The target was protein-N(pi)-phosphohistidine--D-fructose phosphotransferase.

Target sequence: MNIVGVTSCIAGLAHTPMAAKSLEKEGRKLGHQVHIEQQGAMGMIDKLTPQHIAEADFVLIAADRSIEEEERFAGKTVIRVKISQCVGHAAEVIAKCVAAVEARRNP

Starting nanobody, numbered sequentially along the chain like the target: EVQLVESGGGLVQAGGSLRLFCAASGFTVSDYYMAWLRQAPGKRREWVALITEDGRTGYADSVKDRFTISRDNAKNTVSLQMNSLKPEDTAIYFCARLNKGRFDLWGQGTQVTVSS

All complexes here were modeled, and every binding outcome is a prediction drawn from them rather than a measurement.

Trial 1 made two changes in the binder's CDR3, G101T and R102F. Gly101 had a backbone-to-backbone hydrogen bond with target Leu30, while Arg102 only grazed target Val98 and Glu102. The pair gave a predicted loss in binding. The variant could not be placed reliably on the target. Branched threonine may have strained the loop, but neither change was isolated, and the starting design remained the incumbent.

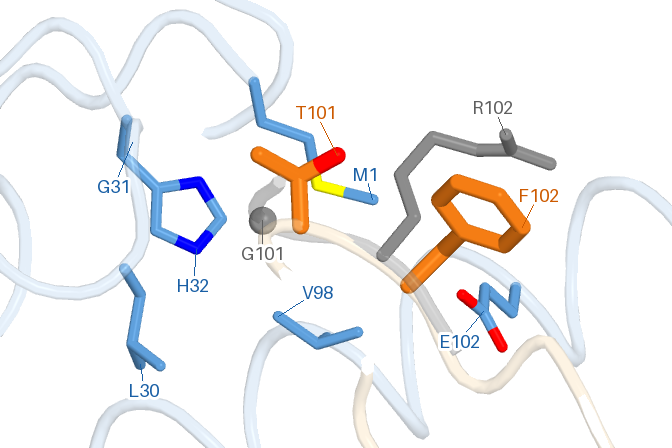
G101T and R102F near target Leu30, Val98 and Glu102, with old side chains in gray, new ones in orange and target residues in blue. These views use one predicted model apiece and draw its polar contacts as dashes; the text follows the consensus of the predictions, so the two can differ.

Trial 2 was F103Y, also in CDR3. Phe103 lay against target Val98, Ala99 and Glu102, and its backbone hydrogen-bonded to that glutamate. The change was predicted to boost binding and was carried forward. Tyr103 kept those contacts and added a hydrogen bond to the backbone of target Ala95, which binder Leu98 now also touched. The hydroxyl probably anchored the ring to the helix without sacrificing packing.

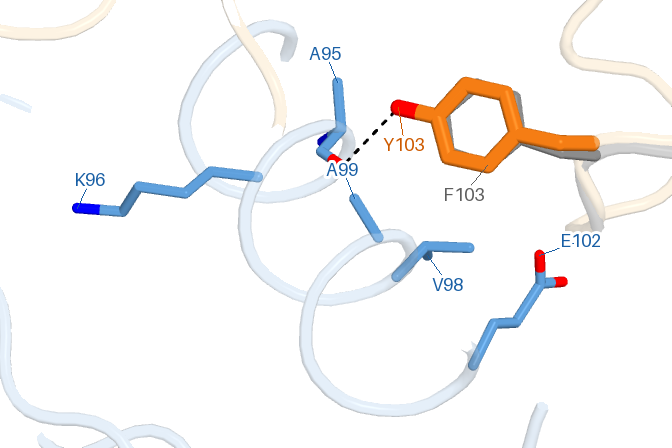
F103Y beside target Ala95, Val98, Ala99 and Glu102.

Trial 3 combined Y59K in CDR2 with Y103H. In the incumbent, Tyr59 only brushed target Glu92, while Tyr103 made the contacts just described. The result was a large predicted loss. Lys59 formed a backbone hydrogen bond to target Glu92 and His103 an extra one to target Glu102, but position 103 lost target Ala95 and Val98. Binder Leu50 and Leu98 also lost packing. New polar contacts apparently could not make up for this, though the blame cannot be divided between the changes.

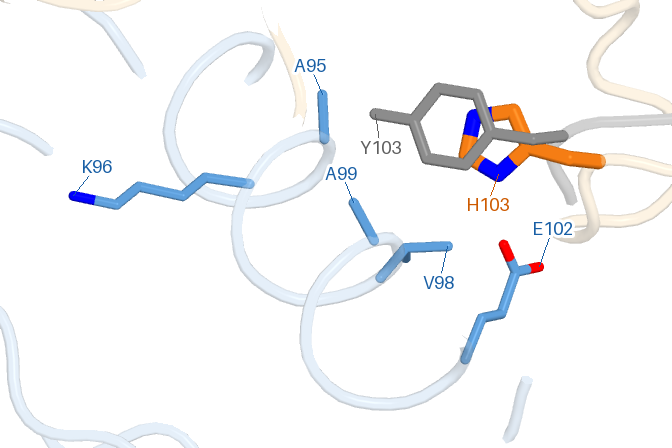
Y103H with target Ala95, Val98, Ala99 and Glu102.

Trial 4 tested G58A, at a CDR2 glycine that had only marginal contact with target Glu92. This was predicted to diminish binding sharply, and no dependable binding arrangement emerged. So faint a contact does not explain the result; perhaps the site had no room for a methyl group, or needed glycine's backbone freedom.

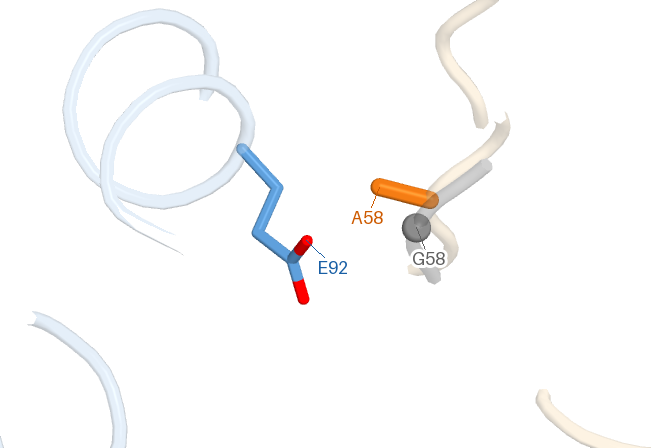
G58A next to target Glu92.

Trial 5, E53D, shortened a CDR2 side chain that formed a salt bridge with target Lys29. A predicted gain made this the new incumbent. Asp53 kept the salt bridge, and binder Lys100 picked up a backbone-to-backbone hydrogen bond with target Leu30. With one methylene fewer, aspartate may have held the same charge pair with less flexibility to give up.

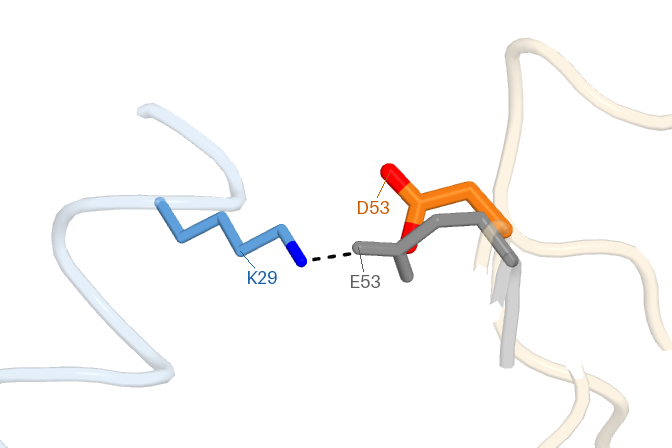
E53D and target Lys29.

Trial 6 introduced L98R in CDR3, where the leucine rested on target Leu30 and Ala95. Predicted binding suffered a large loss, and the model found no convincing way to seat the variant. A long, charged side chain was probably a poor match for this nonpolar patch, where it would have to shed water without an obvious partner.

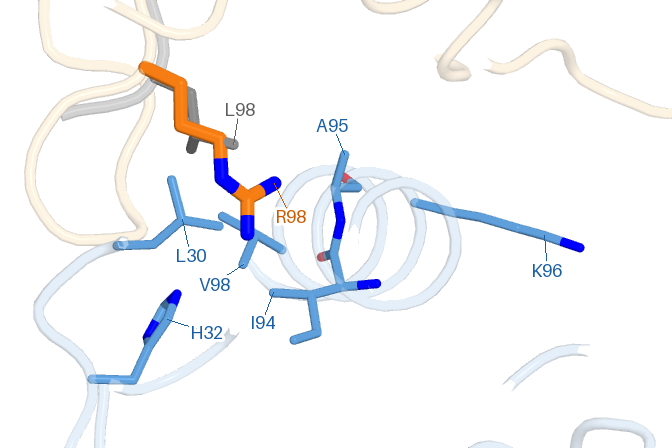
L98R, laid onto the earlier design's pose, near target Leu30, Ala95 and Val98.

Trial 7 was Y103L. The binder's tyrosine bonded to the backbone of target Ala95 and covered target Val98, Ala99 and Glu102. Leucine was predicted to diminish binding greatly, leaving the position of the binder uncertain. It lacks both the flat ring and the hydroxyl, which suggests that hydrophobicity alone was not enough here.

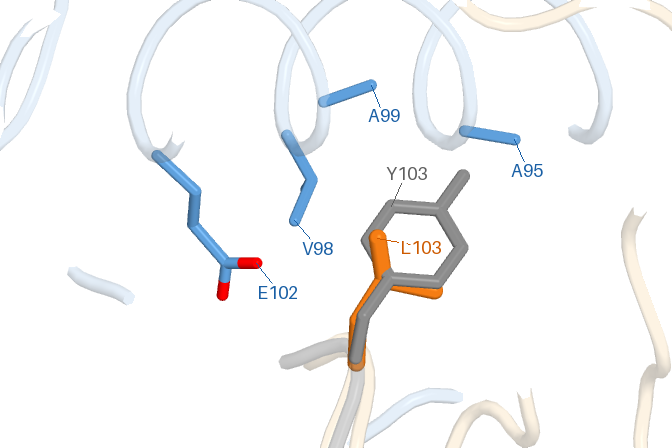
Y103L, overlaid on the earlier design's pose, with target Ala95, Val98, Ala99 and Glu102.

Trial 8, R102G, removed a CDR3 side chain that made only glancing contact with target Val98 and Glu102. It brought a predicted gain and was kept. Gly102 itself hardly touched the target, but binder Lys100 traded its backbone hydrogen bond for packing against target Leu30 and Gly31. The arginine had formed no salt bridge with the nearby glutamate, and glycine likely let the loop settle more comfortably.

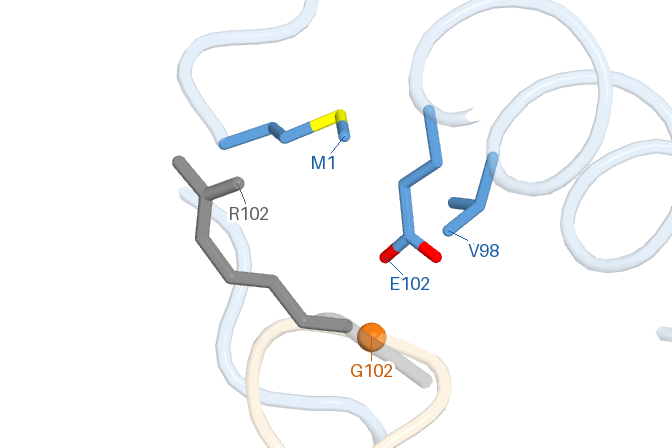
R102G near target Met1, Val98 and Glu102.

Trial 9 paired Y59H with L98M. Binder Tyr59 skimmed target Glu92, and Leu98 sat against target Leu30 and Ala95. Together they were predicted to boost binding, so both entered the incumbent. The new residues had the same contacts as the old, and the differences lay elsewhere. Binder Tyr33 added packing on target Glu26 and Ala91, Gly101 gained a backbone hydrogen bond to target Met1, and Arg56 was no longer close to the like charge of target Lys29. Binder Leu50 and Lys100 gave up some packing. Flexible methionine may have allowed a better overall seating, but neither change can be credited alone.

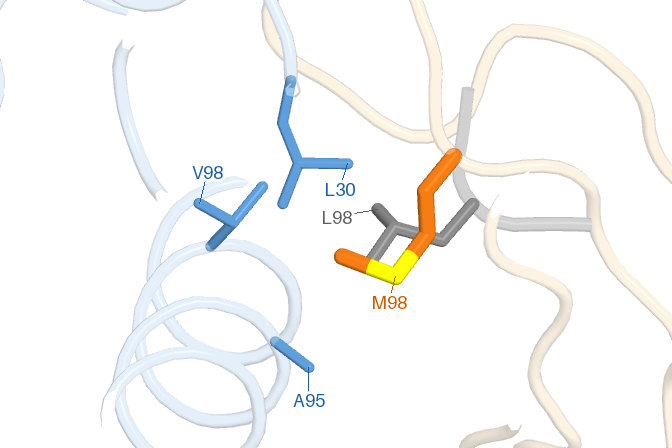
L98M against target Leu30, Ala95 and Val98.

Trial 10 tried D53W, replacing the binder's salt-bridge partner for target Lys29. A large predicted loss followed. Trp53 packed on the lysine but could not pair with its charge. Binder Tyr33 lost its packing on target Glu26, Lys29 and Ala91, and binder Arg56 was again near the lysine. The bulky ring probably disturbed its neighbors as well as removing the attraction that both glutamate and aspartate had supplied.

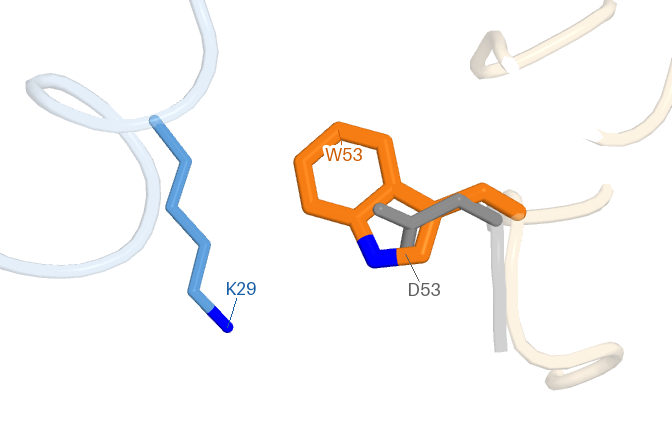
D53W beside target Lys29.

Trial 11 joined R56L in CDR2 with G102I in CDR3. Arg56 had a salt bridge to target Glu26, while Gly102 lightly touched target Leu30, His32, Val98 and Glu102. The combination was predicted to diminish binding substantially. Leu56 found no lasting contact, and Ile102 only grazed the target. Binder Gly101 lost its bond to target Met1, and Tyr33 its packing on target Ala91. Either the missing salt bridge or a stiffer loop could have been responsible.

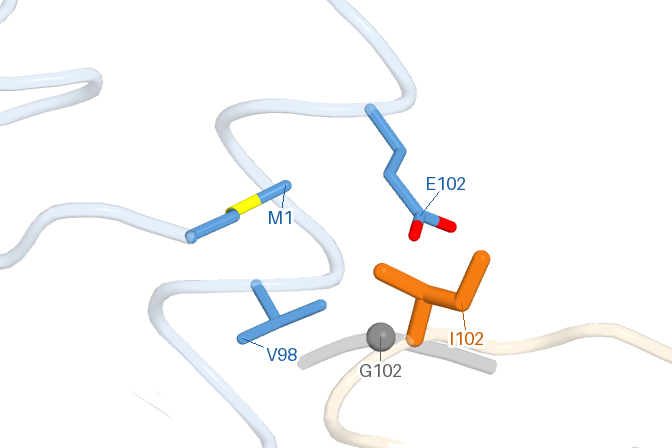
G102I with target Met1, Val98 and Glu102.

Trial 12, Y103F, took away the hydroxyl of the binder tyrosine that bonded to the backbone of target Ala95 and packed on target Val98 and Ala99. This time the comparison showed a large predicted loss. Phe103 kept the packing and the backbone bond to target Glu102, but not the link to Ala95. Binder Tyr33 lost some packing, and Gly101 its bond to target Met1. Read alongside trial 2, this suggests the hydroxyl helped position the whole binder.

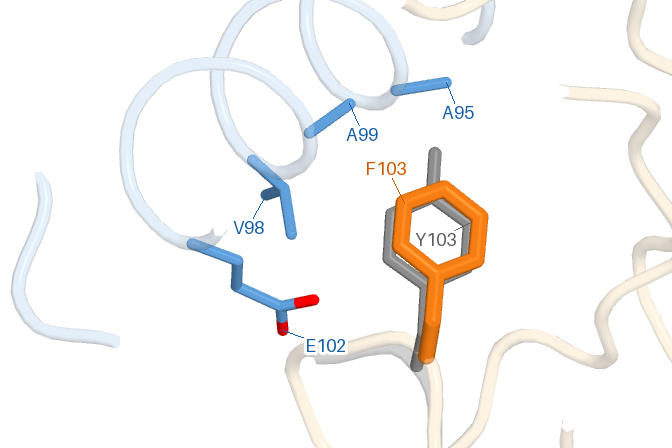
Y103F among target Ala95, Val98, Ala99 and Glu102.

Trial 13 made the single change G102N, at the binder glycine that skirted target Leu30, His32, Val98 and Glu102. It was predicted to diminish binding heavily. Asn102 made only faint contacts. Although binder Gly101 gained a backbone hydrogen bond to target His32, Met98 came off target Leu30, and Tyr33 stopped packing on target Glu26 and Ala91. Even a modest side chain seemed to shift the loop at the expense of the wider interface.

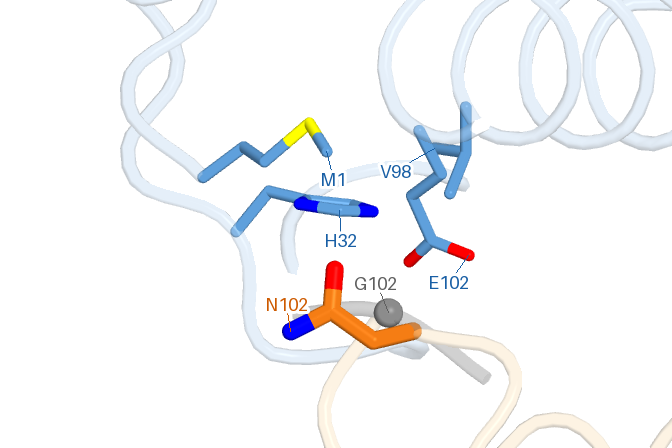
G102N near target Met1, His32, Val98 and Glu102.

Trial 14 put G102H at the same lightly contacting glycine. Here too the predicted loss was large. His102 packed on target Met1 and hydrogen-bonded to target Glu102, and binder Met98 reached target Val98. However, binder Gly101 lost its bond to Met1, and Tyr33 again gave up packing on target Glu26 and Ala91. The loop shape that glycine allowed was probably worth more than direct contacts from this position.

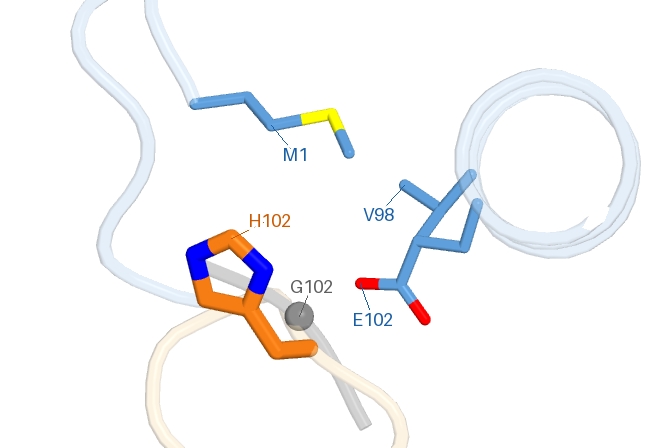
G102H with target Met1, Val98 and Glu102.

Trial 15 was G101N, at the CDR3 glycine whose backbone bonded to the backbones of target Met1 and Leu30. The outcome was a predicted loss. Asn101 kept neither bond and merely brushed target Met1 and Glu102. Binder Asp54 gained a salt bridge to target Lys29, but Tyr33 lost some packing and Leu50 shifted from target Glu92 to Ala95. A side chain here likely prevented the close backbone approach, which would also fit trial 1.

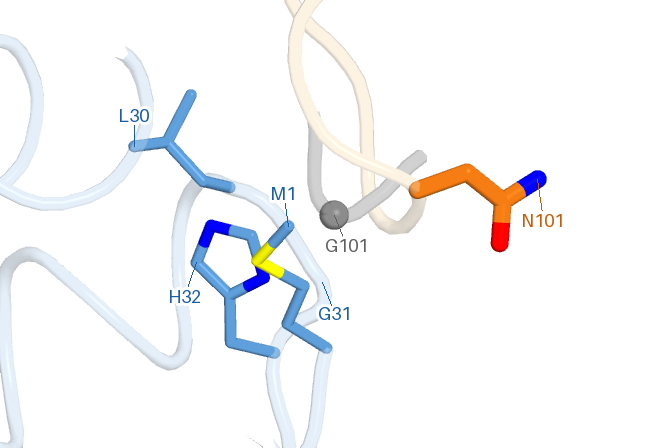
G101N beside target Met1, Leu30, Gly31 and His32.

Trial 16 tested Y33H in CDR1. Tyr33 hydrogen-bonded to target Glu26 and packed against that residue, Lys29, Leu30 and Ala91. Histidine was predicted to diminish binding severely, and the variant had no well-defined placement. Its smaller, more polar ring probably could not both reach the glutamate and cover the surrounding surface.

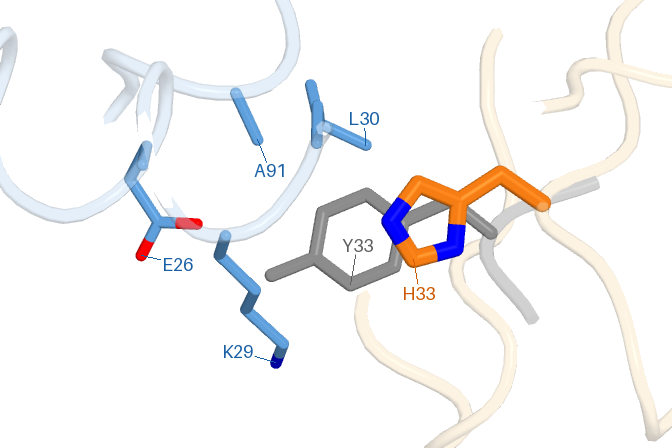
Y33H with target Glu26, Lys29, Leu30 and Ala91.

The best design overall was the incumbent from trial 9, carrying E53D, Y59H, L98M, R102G and F103Y. It showed a large predicted gain over the start, with a confidently modeled interface.

Final sequence: EVQLVESGGGLVQAGGSLRLFCAASGFTVSDYYMAWLRQAPGKRREWVALITDDGRTGHADSVKDRFTISRDNAKNTVSLQMNSLKPEDTAIYFCARMNKGGYDLWGQGTQVTVSS

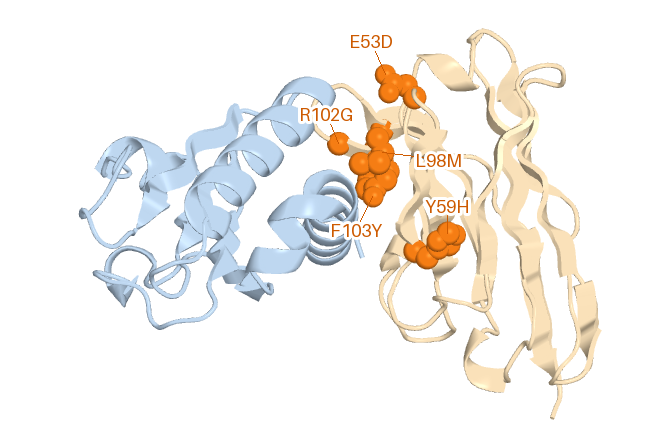
The whole final complex, with the target in pale blue, the binder in pale orange and the side chains that differ from the start as orange spheres.

Against this largely helical site, the predictions favor tyrosine at binder positions 33 and 103, where each ring packs on the target and each hydroxyl finds a partner: target Glu26 and the backbone of target Ala95, respectively. They favor an acid at binder 53, preferably aspartate, facing target Lys29, and a nonpolar side chain such as methionine or leucine at binder 98, over target Leu30 and Ala95. Binder Arg56 pairs with target Glu26 and looks worth keeping, though it was never changed alone. Binder Trp47 and Leu50 pack along the helix around target Glu92, and Arg44 lies against target Ala103 and Arg104 despite the like charge, but these three went untested.

The predictions also favor glycine at binder 58, 101 and 102, probably to permit a close fit and, in CDR3, backbone bonding to target Met1 and Leu30. They argue against adding side chains there, placing a positive charge at 98, swapping the acid at 53 for a bulky ring, or shrinking either tyrosine. New contacts are not expected to help when they come at the cost of these anchors.